Reshaping a minibinder along a connector protein's strand edge

The surface in question is a beta strand, the loops around it and a short stretch of helix on a head-tail connector protein from Pseudomonadota. An 89-residue minibinder lays its first strand alongside the target's and reaches a neighbouring patch with a loop. Every structure and binding effect described here comes from computation, not measurement.

Target: MKASLTVPPANEPLTLSEARLHLRVDLDDDNALIEALIVAAREQAEFLTGQRLITQTWEIELVAGERMGLEGLLPIQSITSTSPYTLDGHWPPTLISIEAATITLVCGFGDIETVPKSIRQWMLLRIGTLYEHRESLSIATGITALPHSVADGLLDPWRVPRL

Starting binder: GSLDASGIDPKLFEGLSDEEIVEKTKEIAKKYLDEIRKAGLGAHYFRINANGNYYPVQVNADGTVEIYKQRLSSYSSKPKKLFEGKLDQ

All changes are made in the binder, and target residues are marked as such. Each mutant is built from, and compared with, the best design so far: the incumbent.

S77, in the binder's loop, only grazes target W91. If we swap in S77A, does the binder hold on any differently? Prediction: yes, it loses hold badly. The model cannot place the mutant reliably. So faint a contact doesn't explain this, though the serine hydroxyl may help shape the loop.

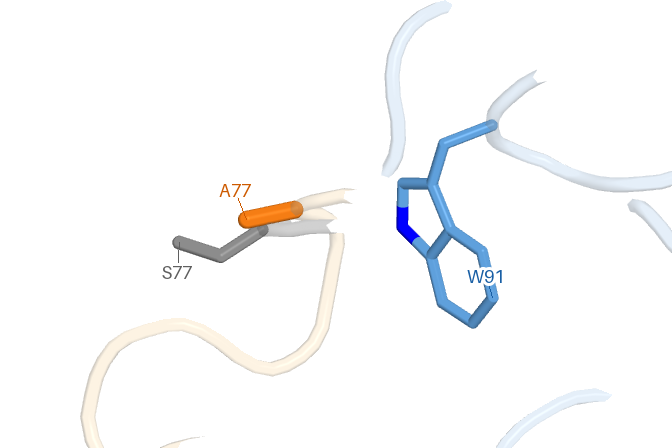
S77A laid onto the earlier design's pose near target W91, with the old side chain gray, the new one orange and the target blue. Dashes in these pictures mark polar contacts in a single prediction; the text goes by what most predictions agree on, which may be fewer bonds.

A43, on the first strand, pairs its backbone with target S81 and rests against target Y85. Does A43F tighten or loosen the complex? Prediction: it loosens it greatly. No dependable binding mode emerges, probably because a phenyl ring needs more room than this spot offers.

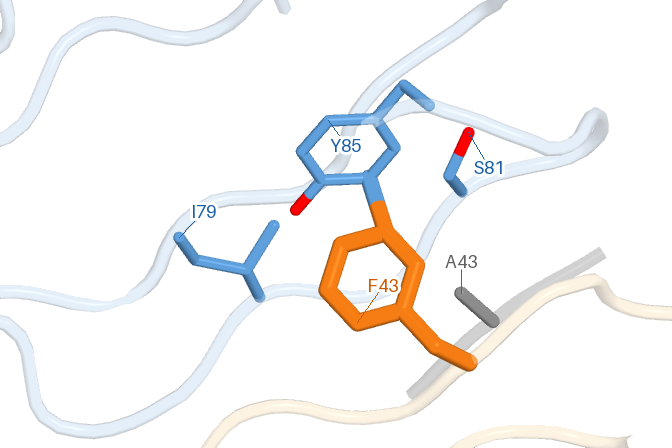
A43F with target I79, S81 and Y85.

Among the loop residues, L41 leans on target T82, L72 brushes target W158 and P79 sits against target W91. With L41W/L72E/P79F, does binding drop? Prediction: yes, steeply. The binder's position becomes uncertain. Added bulk or the new charge could be responsible, and this mutant cannot separate them.

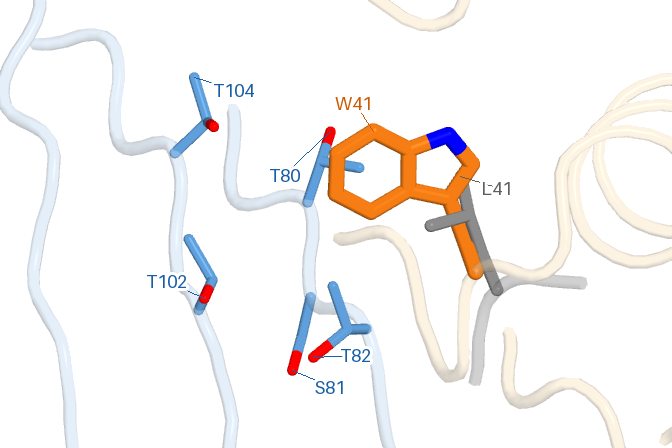
L41W with target T80, S81, T82, T102 and T104.

Now take P79F alone, replacing that proline beside target W91. Does the binder become less sticky? Prediction: yes, much less. Again there is no reliable placement, so this change could account for the triple mutant's result by itself. Proline's compact ring and restrained backbone may both matter here.

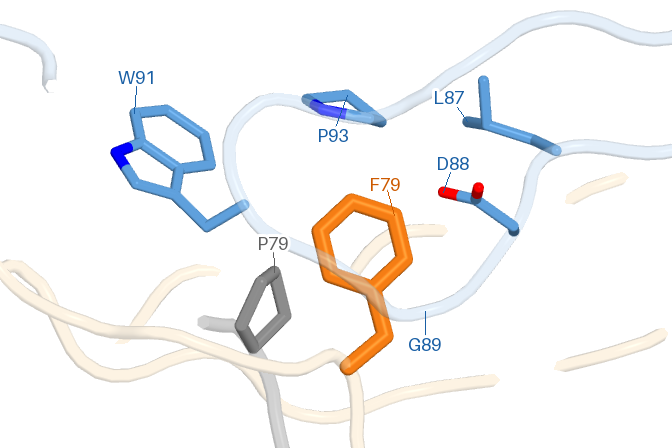
P79F with target L87, D88, G89, W91 and P93.

Next door, K78 touches target G89 and W91 and hydrogen-bonds to that glycine's backbone. Is K78P better, worse or the same for binding? Prediction: better, and it becomes the incumbent. The proline gives up target G89 but stays against target W91. A stiffer loop, with less freedom to lose on binding, plausibly outweighs the missing bond.

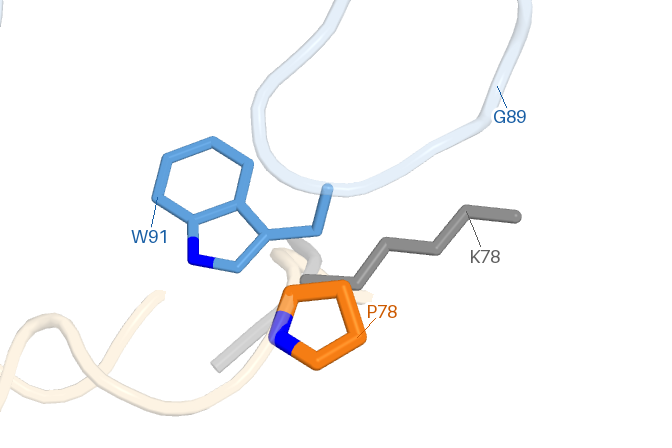
K78P with target G89 and W91.

In the same loop, Y75 lies against target Q51, P75 and W158, while its backbone hydrogen-bonds to target W91. Y75P: keep or toss? Prediction: toss, as binding worsens sharply. The new proline keeps the hydrogen bond and the contacts with target Q51 and W158, but no longer reaches target P75. Losing the broad aromatic surface may be costly in this setting.

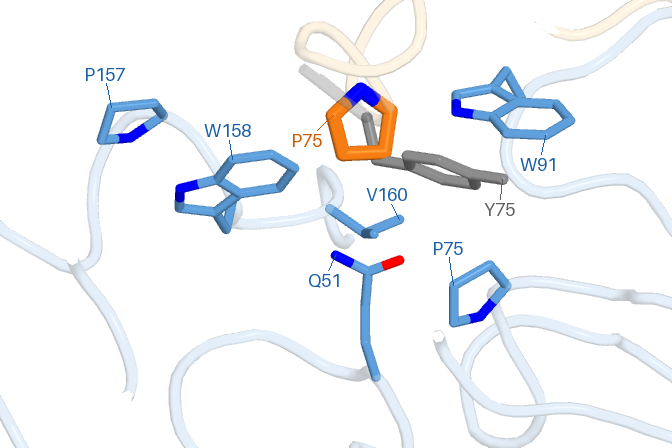
Y75P with target Q51, P75, W91, P157, W158 and V160.

G42, on the first strand, makes backbone hydrogen bonds with target S81 and T82. Does G42S alter the binder's grip? Prediction: yes, it weakens considerably. The serine instead touches target S83 and P84, bonding to the backbone of the former. The original pairing disappears, as does L41's contact with target T82, which suggests that even a small side chain pushes this end of the strand out of place.

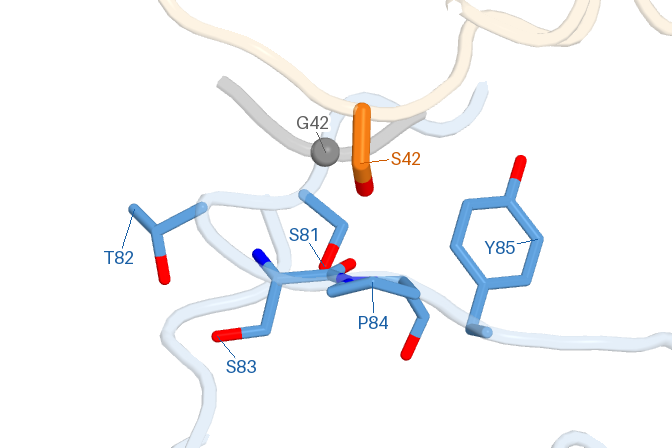
G42S with target S81, T82, S83, P84 and Y85.

Further along, H44 hydrogen-bonds to target T80 and the backbone of target I79. Is the complex tighter or looser with H44D? Prediction: far looser. The model finds no convincing arrangement. Aspartate is shorter and negatively charged, and it probably cannot reproduce the histidine's bonding.

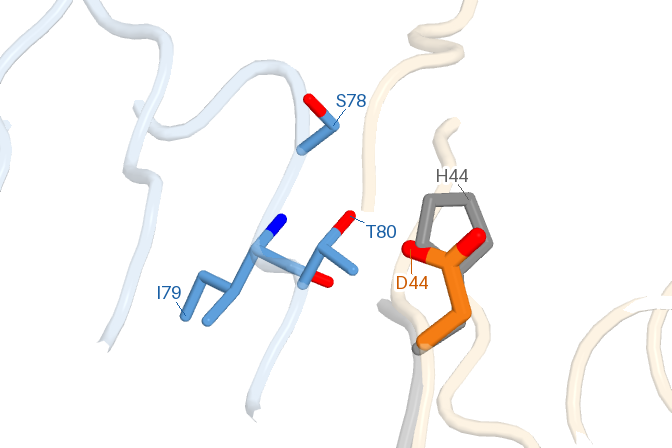
H44D laid onto the earlier design's pose, with target S78, I79 and T80.

In the incumbent, R47 on the first strand touches target I76 and Q77 and bonds to the isoleucine's backbone. Q58 on the second strand touches and hydrogen-bonds to target Y85, and L72 skims target W158. Does binding fall with R47M/Q58A/L72V? Prediction: yes, a long way. The mutant has no settled position. Removing polar side chains from both strands is a plausible cause, but no change is tested alone.

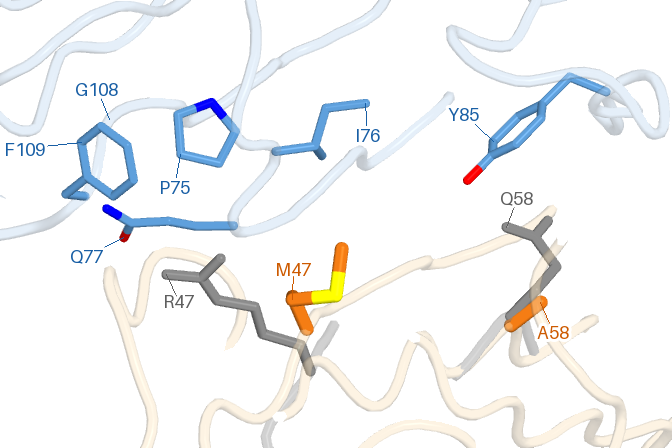
R47M and Q58A with target P75, I76, Q77, Y85, G108 and F109.

Back to A43, paired with target S81 and tucked against target Y85. Is A43H any less sticky? Prediction: yes, far less. It cannot be placed with confidence. A polar ring fares as poorly as the hydrophobic one, pointing to size as the likely problem.

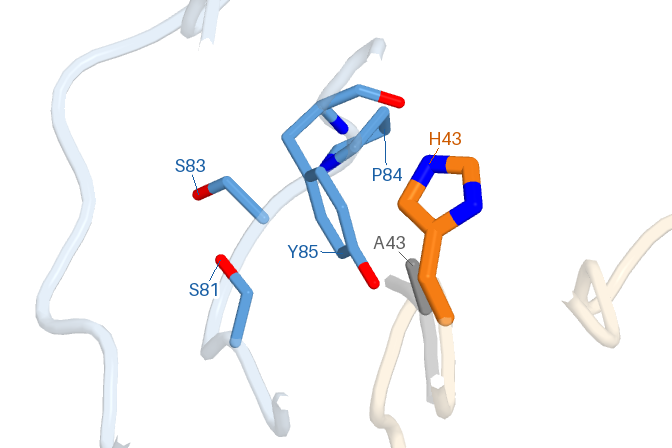
A43H with target S81, S83, P84 and Y85.

F46 lightly touches target Q77 and S78, while its neighbour R47 contacts target I76 and Q77 and bonds to the target backbone. How does F46M/R47Q compare with the incumbent? Prediction: much worse. The docking is again uncertain. Both mutants lacking R47 have fared badly, hinting that its long, hydrogen-bond-donating side chain matters, though each carries other changes.

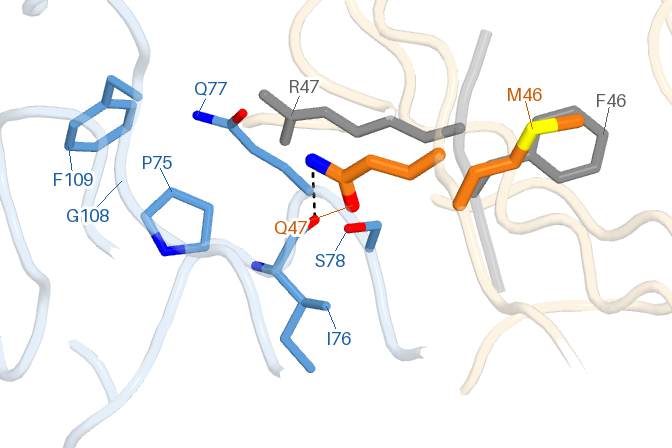
R47Q and F46M with target P75, I76, Q77, S78, G108 and F109.

Y45, on the first strand, pairs with target I79 and nestles among target I76, S78, I79 and L87. Y75 still meets target Q51, P75, W158 and W91. Keep or toss Y45M/Y75P? Prediction: keep, because binding improves, making this the incumbent.

M45 retains the pairing and all those neighbours except target L87. The new proline keeps target W91 and W158, while binder Q70 loses touch with target W91. Since Y75P alone was harmful on the same background, Y45M is what turns the result around, although it is never tried by itself. The contacts don't show why. Perhaps flexible methionine lets the strand and altered loop settle together.

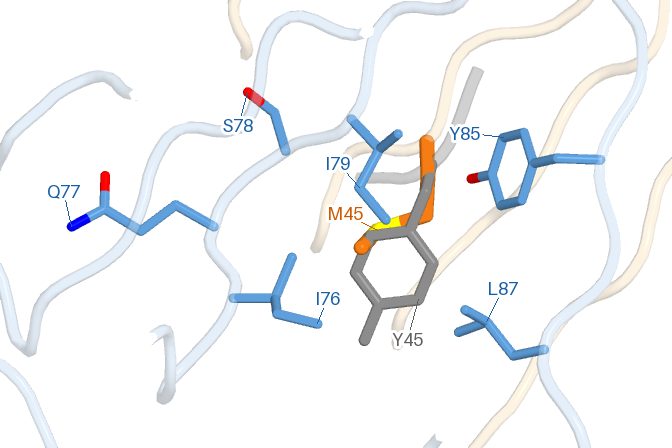
Y45M with target I76, Q77, S78, I79, Y85 and L87.

G42 pairs with target S81 and T82, Q58 touches and hydrogen-bonds to target Y85, and P78 rests on target W91. Does the binder hold on differently with G42N/Q58K/P78S? Prediction: yes, it loses much of its hold. No trustworthy complex forms in the model. The earlier serine result makes losing G42 a suspect, but the other changes may contribute.

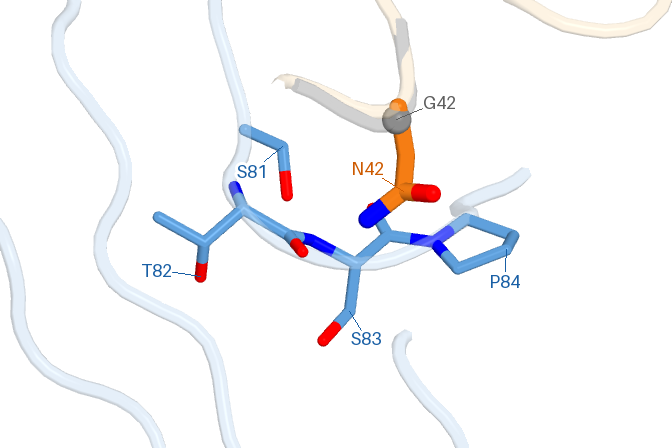
G42N with target S81, T82, S83 and P84.

G42 and A43 together pair with target S81 and T82, with the alanine beside target Y85. Does G42D/A43D tighten or loosen the complex? Prediction: it loosens it severely. The model cannot settle on a placement. Adjacent carboxylates probably bring both crowding and charge repulsion to a stretch where the backbones need to meet.

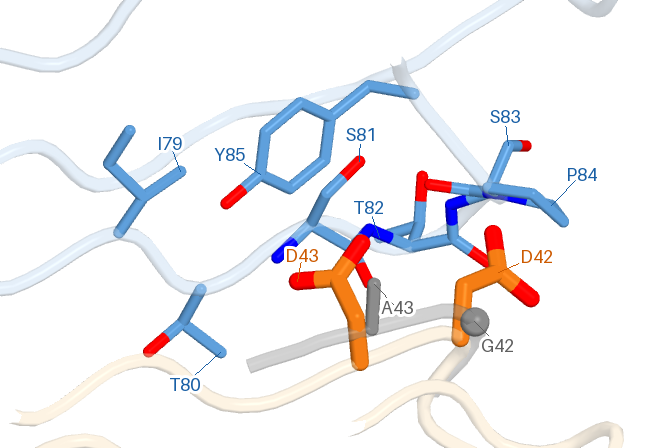
A43D and G42D laid onto the earlier design's pose, with target I79, T80, S81, T82, S83, P84 and Y85.

Q58 lies against target Y85, hydrogen-bonding to its side chain and backbone. Does binding drop with Q58H? Prediction: no, it climbs, and this mutant takes over as incumbent. Histidine loses the backbone bond but still touches and bonds to target Y85, and it also reaches target L87. Binder M45 gains contact with target Q77. A flat, polar ring seems well suited to a patch offering both a tyrosine and a leucine.

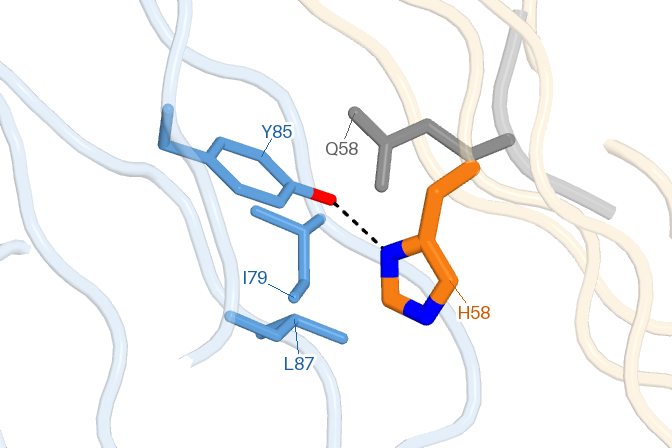
Q58H with target I79, Y85 and L87.

G42 pairs with target S81 and T82, H44 bonds to target I79 and T80, and S77 just reaches target W91. Does G42K/H44Y/S77F make the binder less sticky? Prediction: yes, by a wide margin. Its placement is unreliable. Each position has already proved sensitive alone and each now gains bulk, so any of them could be the cause.

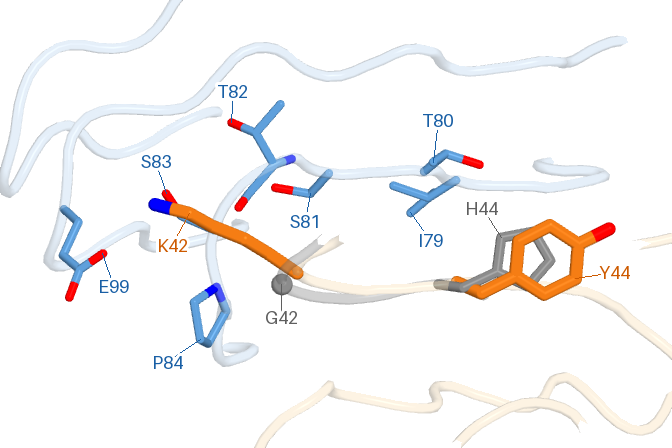
H44Y and G42K laid onto the earlier design's pose, with target I79, T80, S81, T82, S83, P84 and E99.

F83, on the binder's fourth strand, has no lasting contact with the target. Is F83Y better, worse or the same? Prediction: about the same, so the incumbent stays. The tyrosine makes no steady contact either, and its extra hydroxyl presumably has little bearing on the interface.

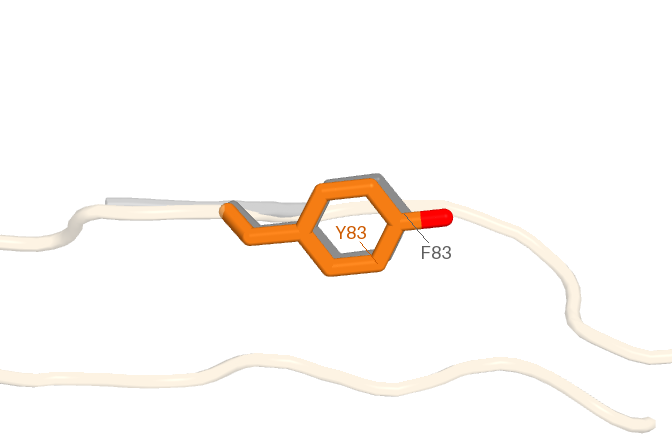
F83Y, with no target residue close enough to be drawn.

F46 now only grazes target Q77, P56 on the second strand has no steady partner, and L72 rests on target P75. F46M/P56W/L72I: keep or toss? Prediction: keep, as binding improves and we have a new incumbent.

M46 touches target S78, W56 hydrogen-bonds to the backbone of target I76, and I72 lies against target W158. Binder R47 gains backbone pairing with target Q77 and bonds to the backbones of target G108 and F109. Meanwhile, L41 loses target T80, and M45 loses target I76 and Q77. The longer strand pairing may explain the gain, but no single change can take the credit.

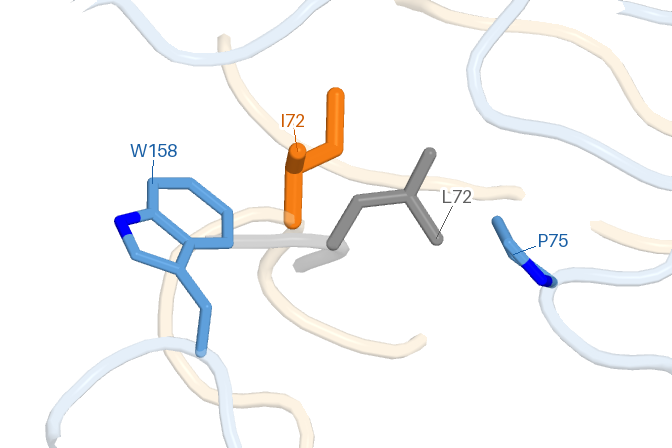
L72I with target P75 and W158.

That mutant is the best overall, carrying Y45M/F46M/P56W/Q58H/L72I/Y75P/K78P. Its interface is modelled with confidence, and it is predicted to bind far better than the starting design.

Final binder: GSLDASGIDPKLFEGLSDEEIVEKTKEIAKKYLDEIRKAGLGAHMMRINANGNYYWVHVNADGTVEIYKQRISSPSSPPKKLFEGKLDQ

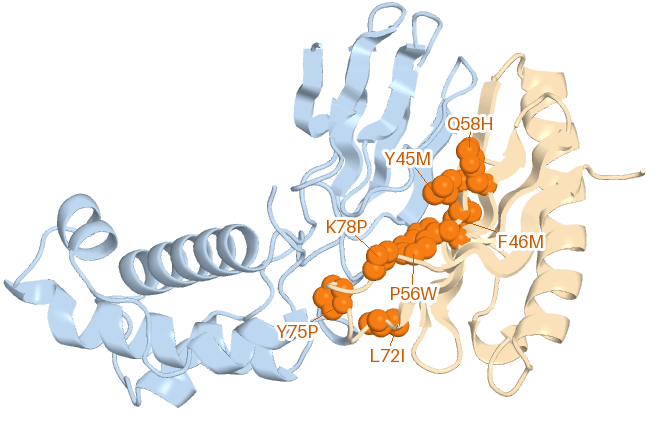
The final complex, with the target pale blue, the binder pale orange and the side chains that differ from the start as orange spheres.

So what does this target want? Above all, the predictions favor a strand that pairs closely with target Q77, I79, S81 and T82. That means glycine at binder position 42, a small alanine at 43 and histidine at 44 to bond with target I79 and T80. Flexible methionine suits 45, at least alongside proline at 75, and arginine at 47 offers hydrogen bonds to the backbones of target G108 and F109. On the second strand, histidine at 58 suits target Y85. Methionine at 46, tryptophan at 56 and isoleucine at 72 are supported only as a group.

In the loop, the predictions favor compact, rigid side chains against the target's tryptophans: prolines at 78 and 79 for target W91, and proline at 75 for target W158, provided Y45M comes with it. Serine at 77 is worth keeping despite its faint contact. They argue against any side chain at 42, rings at 43, aspartate at 44 and phenylalanine at 79, and, less certainly, against giving up R47.